Single-residue edits to a nanobody designed against a CsgH-like protein

The starting design was a 120-residue nanobody (VHH) modelled against one face of a CsgH-like domain-containing protein from Oricola, a surface made mostly of beta strands. Structures and changes in binding all came from computer prediction, and nothing was measured in the laboratory. Residues are numbered sequentially along each chain, not by an antibody scheme.

Target sequence: MASGALAQSQVQILCEARIERAGDMLDIHGWVQTDQPATVDYTMTVTTIAAANIGSTAQRGTISLDPNTPQRTSQVTVNVTEDGFYEAELDARERLTGNSCSSKATSQGQ

Starting nanobody sequence: QVQLQESGGGLVQAGGSLRLSCAASGSSFTILVSGWYRQAPGKQRELLASISRLGYAYYADSVKDRFTISRDNAKNTVYLQINSLKPEDTAVYYCNSFISSEDRPLGSYWGQGTQVTVSS

This is the structural model for those sequences.
């Protein structure tokens, strides 16, 4: 390499999965932020355990971010049942340097 | 291609125990949630126990004193320990798992079932 070796461009990525109760519904979504302009691909995986069944679904999306401007992912809305347990996992990856972020939430406040 | 295979069933005396296994064949998978069900002839399939990726476990009231679900993520295997078996536990036992990987979309998979027969 030349003596002025290429500076590595790093994109910091932050993310948070959230499960918020609104009455009889849960709103499951995420927030993504980068410190530079970036395109971010994300997957939100939602898992359900209930008395009669189990389930899991995934939503994917792509967000173009301005620096330090958090954006909300698409959302999943589910009915709250008394015996239901929900897990959410947000996985996000920015395209320029390949940095990633993962965040988890459960319907019990974690 | 992902396939689930149950094993560990068989004929057992009342009061006995069995350990059922549900193994996912292949590589590079994540099991997101698994459940063990059973179905006796002429009856609806019922959920007995389930376990999430983060370790939350659920048990139906009819079995929670006698059955234990667990998972080994390194082996992609989910287990059901079934103790103090009664003749009414006789059924085909099925596992259901929701599985994802980097190369394929999330999917729901069922095994072919394993027969448990409890003699009095």
């Amino acid at each position: 390499m030349a003596s002025g070796a290429l500076a590595q461009s790093q994109v910091q990525i932050l993310c948070e999965a959230r499960i918020e109760r609104a009455g009889d519904m849960l709103d499951i979504h995420g927030w993504v932020q980068t410190d530079q302009p970036a395109t971010v691909d994300y997957t939100m995986t939602v898992t359900t355990i209930a008395a009669a069944n189990i389930g899991s679904t995934a939503q994917r999306g792509t967000i173009s971010l301005d620096p330090n401007t958090p954006q909300r992912t698409s959302q999943v809305t589910v009915n709250v049942t008394e015996d239901g347990f929900y897990e959410a996992e947000l996985d996000a990856r920015e395209r320029l340097t390949g940095n990633s972020c993962s965040s988890k939430a459960t319907s019990q406040g974690q | 291609q992902v396939q689930l295979q149950e094993s560990g069933g068989g004929l057992v005396q009342a009061g006995g125990s069995l350990r059922l296994s549900c193994a996912a064949s292949g590589s590079s998978f994540t099991i997101l949630v698994s459940g063990w069900y059973r179905q006796a002839p002429g009856k609806q399939r019922e959920l007995l126990a389930s376990i999430s990726r983060l370790g939350y476990a659920y048990y139906a009231d009819s079995v929670k004193d006698r059955f234990t679900i667990s998972r080994d993520n390194a082996k992609n295997t989910v287990y059901l320990q079934i103790n103090s078996l009664k003749p009414e536990d006789t059924a085909v036992y099925y596992c259901n798992s929701f599985i994802s990987s980097e190369d394929r979309p999330l999917g729901s998979y069922w095994g072919q079932g394993t027969q448990v027969t409890v003699s009095s």

In CDR1, binder L32 lay against target T45 and S56, and V33 against target T47, I49 and I54. In CDR2, binder S50, Y56 and Y58 gathered around target I49, with Y56 also reaching F85 and Y58 reaching A51. Binder S52 formed a hydrogen bond with target E87, R53 formed a salt bridge with target E89, and L54 rested on target E87 and K104. The CDR3 residues N96, F98 and L106 covered the target strand from I54 to T57, while framework L47 met target A52 and N53. Each variant carried one edit and was compared with the parent sequence, meaning the best design up to that point.

In the L54F variant, the binder's predicted hold on the target was essentially unchanged. The CDR2 phenylalanine kept the leucine's contacts with target E87 and K104 and extended to E89, while small gains and losses appeared around target A51 to I54. A larger hydrophobic group apparently had little to add among these charged side chains, and the leucine was retained.

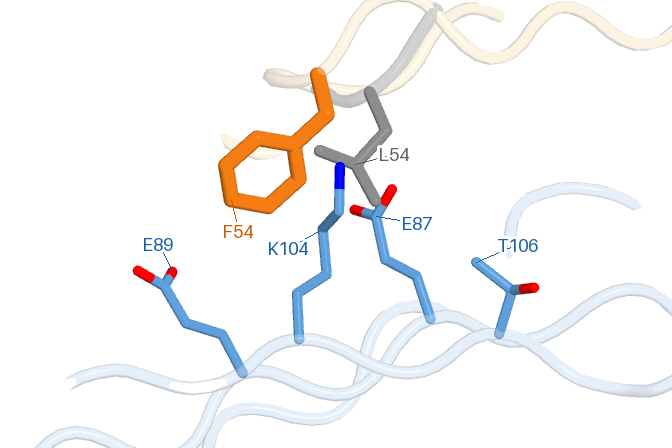
L54F beside target E87, E89, K104 and T106, with the old side chain in gray, the new one in orange and target residues in blue. Each close-up shows one of several predicted models, with close polar atoms joined by dashes; the text follows the consensus of the predictions, so the two can differ.

With S100I, the binder was predicted to grip the target better. The CDR3 serine had made no consistent contact, whereas the isoleucine lay against target R60. The backbone of neighbouring binder S101 gained a hydrogen bond to R60, and binder R53 settled against target E89. Arginine offers a stretch of hydrocarbon below its charged tip, so the isoleucine may have used that surface and steadied the loop nearby. S100I became part of the parent sequence.

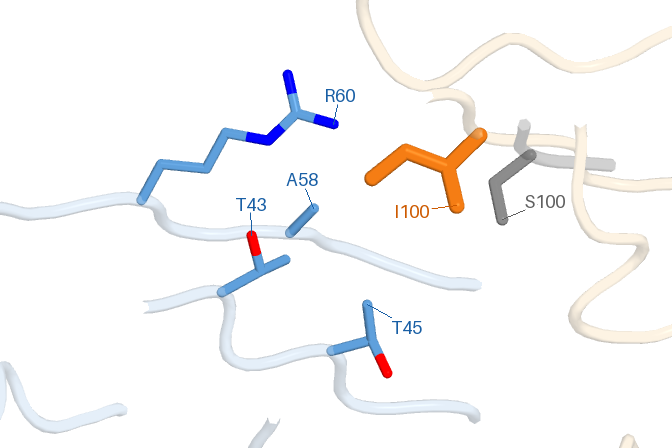
S100I with target T43, T45, A58 and R60.

When R104Y was introduced, the modelled complex was about as tight as before. Both the CDR3 arginine and the tyrosine only grazed target R60. Exchanging a positive charge for an aromatic ring probably mattered little because the side chain lay at the margin of the interface. The edit was not kept.

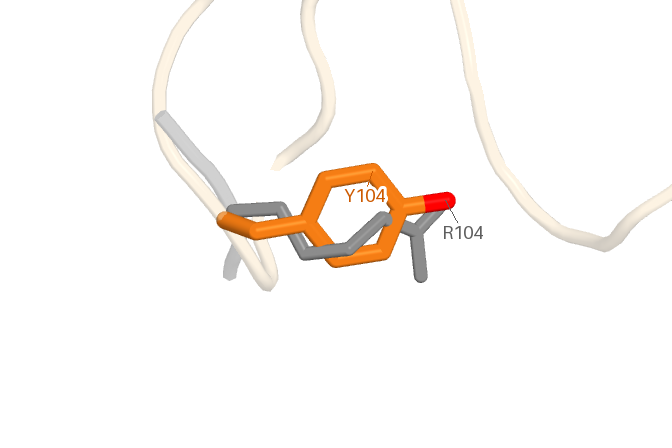
R104Y, with no target residue near enough to be drawn.

On making S34D, predicted binding went down. Serine and aspartate at this CDR1 position each made only glancing contact with target I54. Binder Y37 gained a hydrogen bond to the I54 backbone, but binder L32 lost its contact with target S56. A carboxylate is costly to shield from water beside a hydrophobic residue, which may explain why the neutral serine did better and stayed.

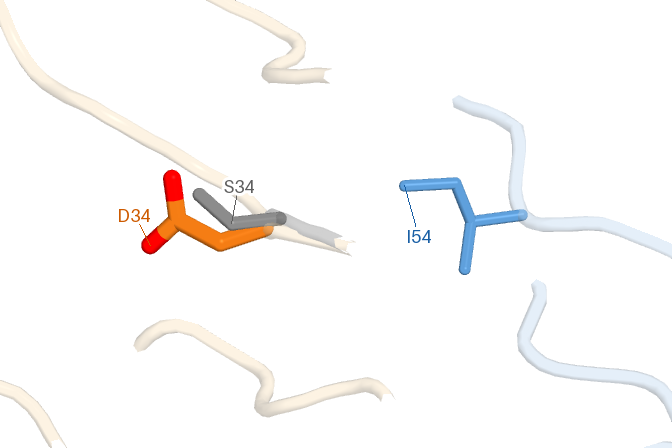
S34D next to target I54.

The G35A variant was predicted to bind much less tightly than the parent sequence. The CDR1 glycine had scarcely reached target I54. The alanine methyl group pressed directly against it, and binder L47 lost contact with target N53. Although a new hydrophobic contact often helps, the result suggested that I54 needed the space left by glycine, or that the binder relied on glycine's backbone freedom here. The edit was discarded.

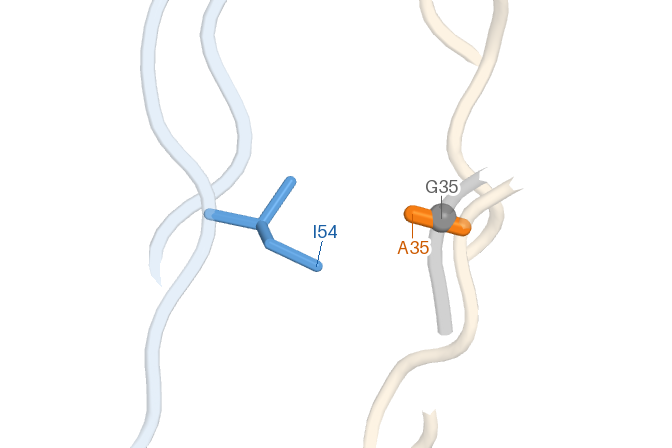
G35A next to target I54.

In the Y56D variant, the computed hold on the target was far weaker. The CDR2 tyrosine had covered target I49 and F85, whereas the aspartate lost both contacts and placed a negative charge near target E87. The backbone hydrogen bonds from binder R53 and L54 to E87 disappeared, as did the close fit of R53 against E89. Lost hydrophobic cover and charge repulsion probably both contributed, and the tyrosine stayed.

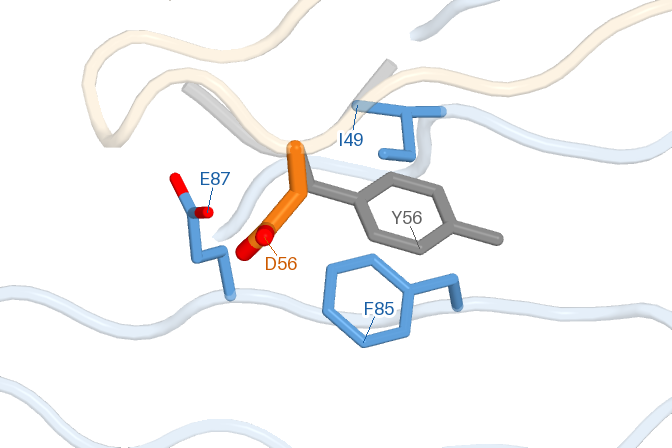
Y56D with target I49, F85 and E87.

With S50K, the modelled grip was much worse. In the parent sequence, this CDR2 serine sat lightly against target I49 and I54. The lysine lay along I54 and formed hydrogen bonds to the target backbone at A52 and I54, and other contacts appeared, including a salt bridge from binder R53 to target D91. However, binder V33 left target I49, L47 left N53, and R53 lost its backbone hydrogen bond to E87. The long side chain seemed to have pushed the binder into a less favorable position, and it was not adopted.

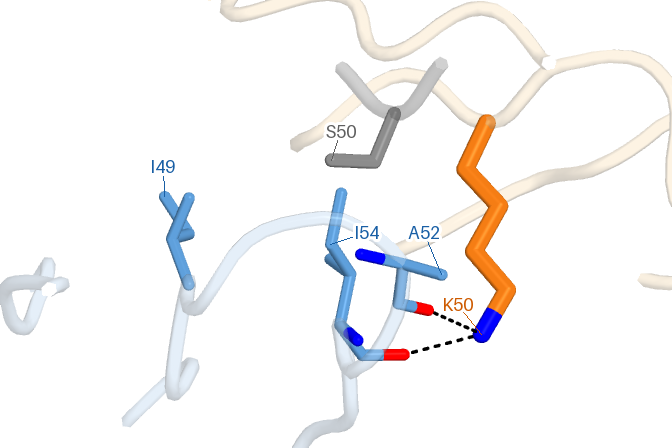
S50K with target I49, A52 and I54.

When G35R was introduced, the predicted complex was far weaker. The model could not place this variant on the target with confidence, so no contacts could be assigned to the arginine. Together with the alanine result, this was consistent with a site beside target I54 that had no room for a side chain. Glycine was again retained.

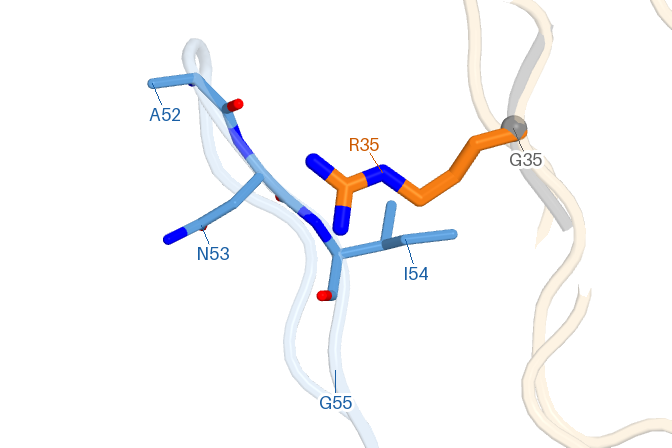
G35R superimposed on the parent pose, with target A52, N53, I54 and G55.

After the edit R104Q, predicted binding stayed about level. Like the arginine, the glutamine only brushed target R60. Removing a positive charge near a target arginine might have relieved repulsion, but the two were presumably too loosely associated for this to matter. The parent sequence did not change.

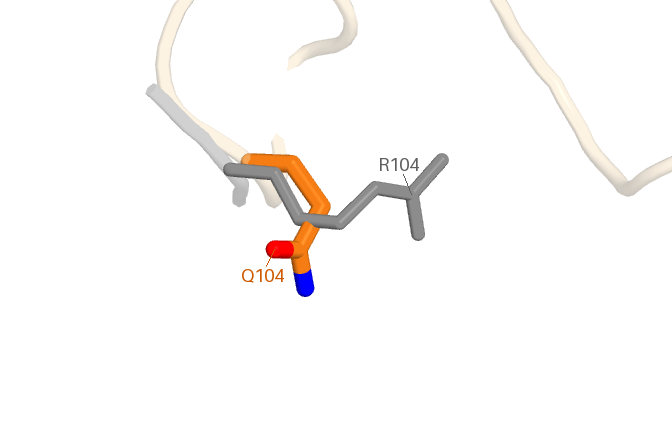
R104Q, shown without target residues because none lay close enough.

The Y56K variant was expected to bind less tightly than the parent sequence. The lysine still contacted target I49 and F85, presumably through its hydrocarbon stem, and binder Y37 gained hydrogen bonds to target N53 and the I54 backbone. Even so, binder R53 and L54 lost their backbone hydrogen bonds to target E87, and L32 lost target S56. The decline was smaller than with aspartate, suggesting that a flexible chain could partly replace the ring without supporting CDR2 as well. The edit was set aside.

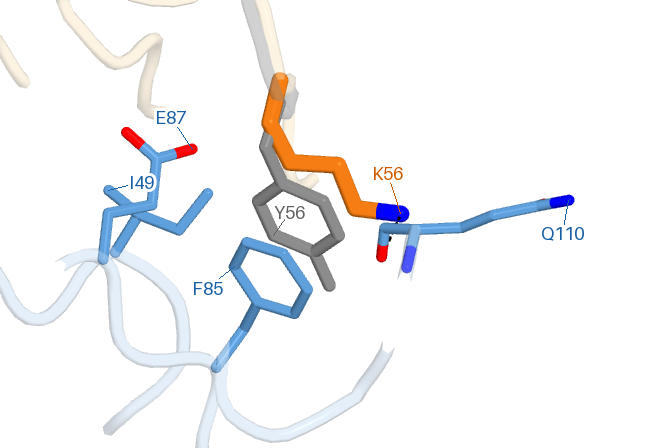
Y56K with target I49, F85, E87 and Q110.

In the S50H variant, the predicted hold was much weaker. No reliable binding arrangement emerged, leaving the histidine's contacts unknown. Histidine and lysine differ in shape and usual charge but are both much larger than serine, so crowding near target I49 and I54 was the simplest reading of the two results. Serine remained in place.

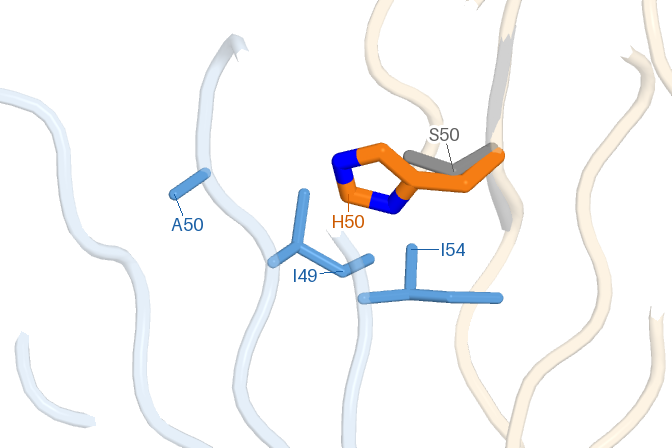
S50H overlaid on the parent pose, with target I49, A50 and I54.

With Y56G, the binder was computed to grip the target far worse. Glycine gave up the contacts with target I49 and F85 and only skimmed E87. Binder Y58 gained a hydrogen bond to the target A51 backbone, but L32 lost target S56, and the R53 and L54 backbone bonds to E87 were again absent. Because all three replacements lost those bonds, the tyrosine probably both covered the hydrophobic patch and held CDR2 against E87. It was kept.

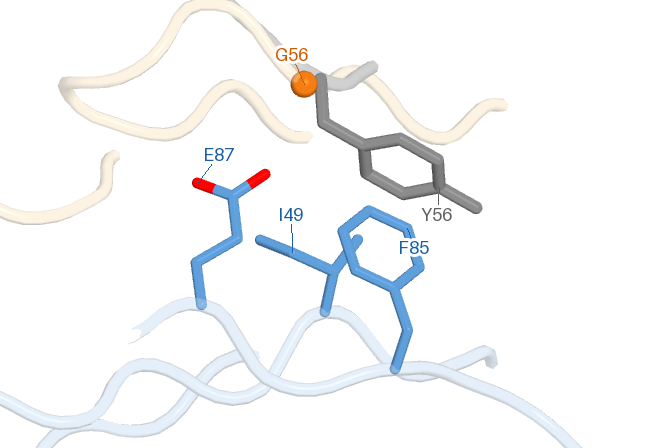
Y56G with target I49, F85 and E87.

When S52R was introduced, the modelled complex was much weaker. The CDR2 serine had formed a hydrogen bond with target E87, and the arginine variant yielded no dependable pose. Arginine could in principle pair with that glutamate, but it was probably too long for the space the serine occupied. The edit was dropped.

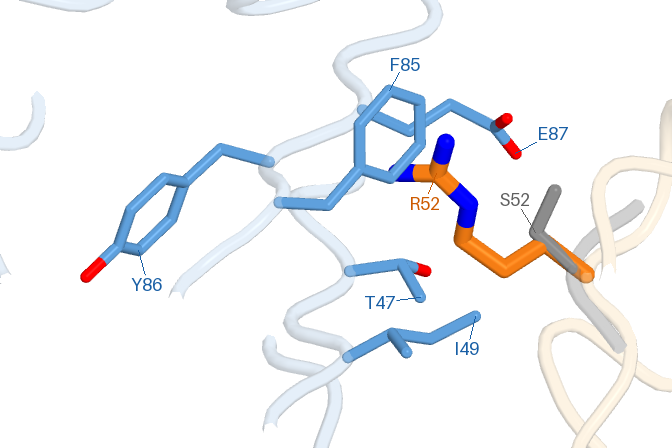
S52R placed on the parent pose, with target T47, I49, F85, Y86 and E87.

On making S52K, predicted binding fell sharply. The position of the binder was again too uncertain for contacts to be read. Lysine is slimmer than arginine but still long, which supported the inference that a complementary charge could not compensate for a poor fit beside target E87. The serine stayed.

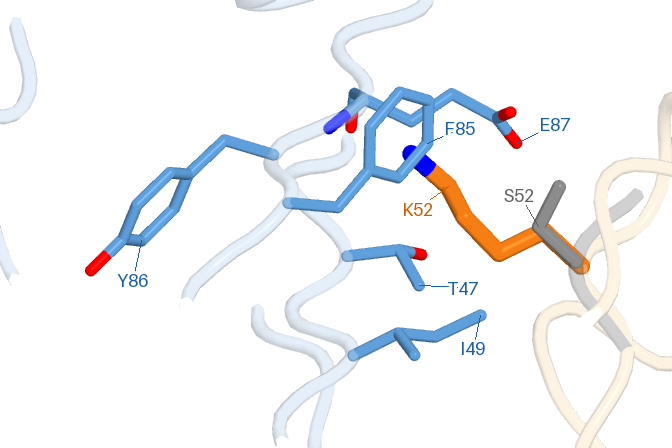
S52K superimposed on the parent pose, with target T47, I49, F85, Y86 and E87.

The S52G variant was predicted to bind less tightly than the parent sequence, though the loss was milder than with arginine or lysine. Glycine lacked the hydrogen bond to target E87 and only faintly touched E87 and I49. Binder Y37 and L47 gained contacts around target N53 and I54, while L32 lost target S56. The series suggested that position 52 benefited from both small size and a hydroxyl group, and the parent sequence was unchanged.

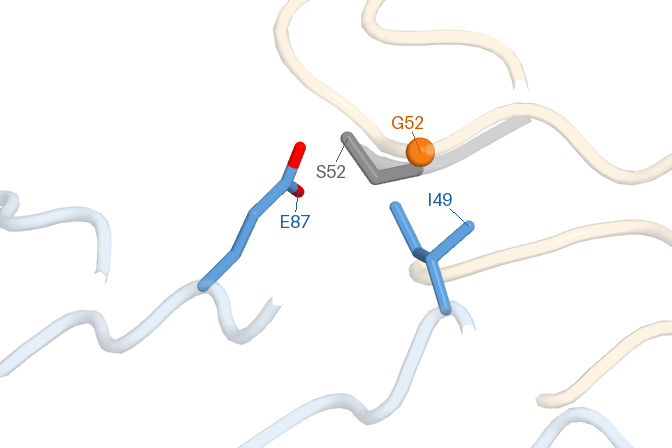
S52G with target I49 and E87.

In the L32K variant, the binder's predicted hold was stronger. The CDR1 leucine had rested on target T45 and S56. The lysine no longer lay against S56, but it stayed against T45, added a hydrogen bond to it and formed a salt bridge with target E89. Binder L47 lost contact with target N53. Lysine plausibly suited this polar patch because its stem preserved nonpolar contact while its amino group reached hydroxyl and carboxylate partners. L32K joined S100I in the parent sequence.

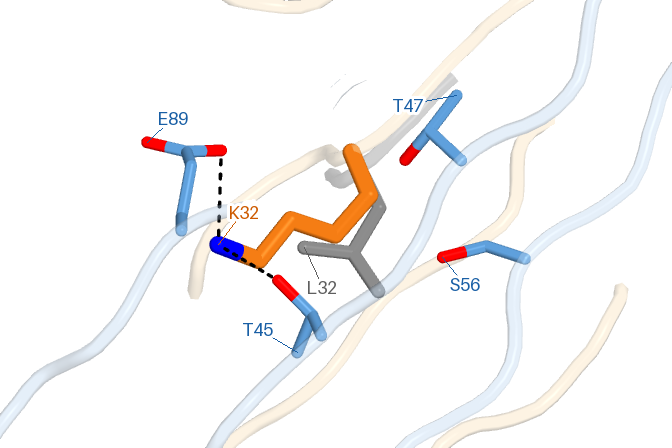
L32K with target T45, T47, S56 and E89.

With R104N, the binder was predicted to grip the target about the same. In the updated parent sequence, binder R104 formed a backbone hydrogen bond with target R60. The asparagine made no lasting contact, and binder L47 regained target N53. As with tyrosine and glutamine, the side chain at this position appeared to matter little, and the edit was not carried forward.

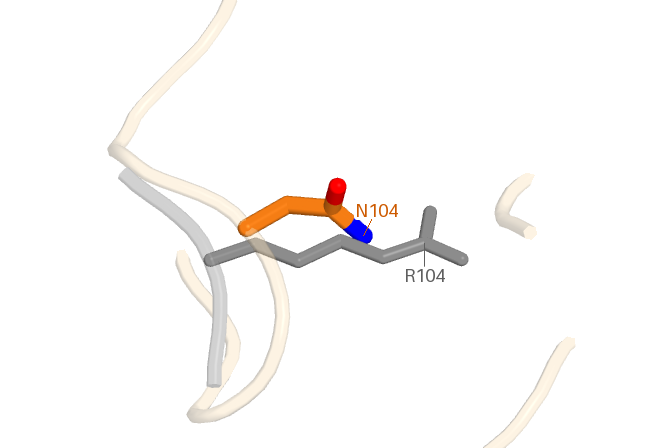
R104N, with no target residue within drawing distance.

The best design overall was L32K/S100I, which had a confidently modelled interface and was predicted to bind far better than the starting nanobody.

Final sequence: QVQLQESGGGLVQAGGSLRLSCAASGSSFTIKVSGWYRQAPGKQRELLASISRLGYAYYADSVKDRFTISRDNAKNTVYLQINSLKPEDTAVYYCNSFIISEDRPLGSYWGQGTQVTVSS

In this model, the backbone of binder S101, E102 and R104 formed hydrogen bonds with target R60. I100 itself was no longer among the clear contacts, so its benefit may have come partly from shaping CDR3.

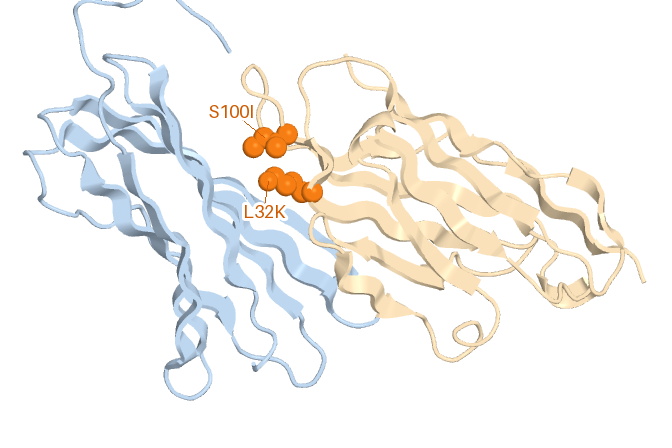
The final complex, with the target in pale blue, the binder in pale orange and the K32 and I100 side chains as orange spheres.

Taken together, the predictions favored a binder that covered the target's hydrophobic I49, I54 and F85 while supplying polar partners to E87, E89 and R60. On the binder, this meant tyrosine at 56 over I49 and F85, serine at 52 bonded to E87, lysine at 32 reaching T45 and E89, and isoleucine at 100 in the loop facing R60. Binder V33, R53, Y58, F98 and L106 also carried the interface, although replacements for them were not tested. Position 104 tolerated varied side chains and position 54 accepted phenylalanine, without gain at either. The predictions disfavored replacing G35, enlarging S50 or S52, removing the S52 hydroxyl or the Y56 ring, and placing aspartate at 34 or 56. Added positive charge was favored at position 32, where it could reach a target glutamate without disturbing the close fit of CDR2.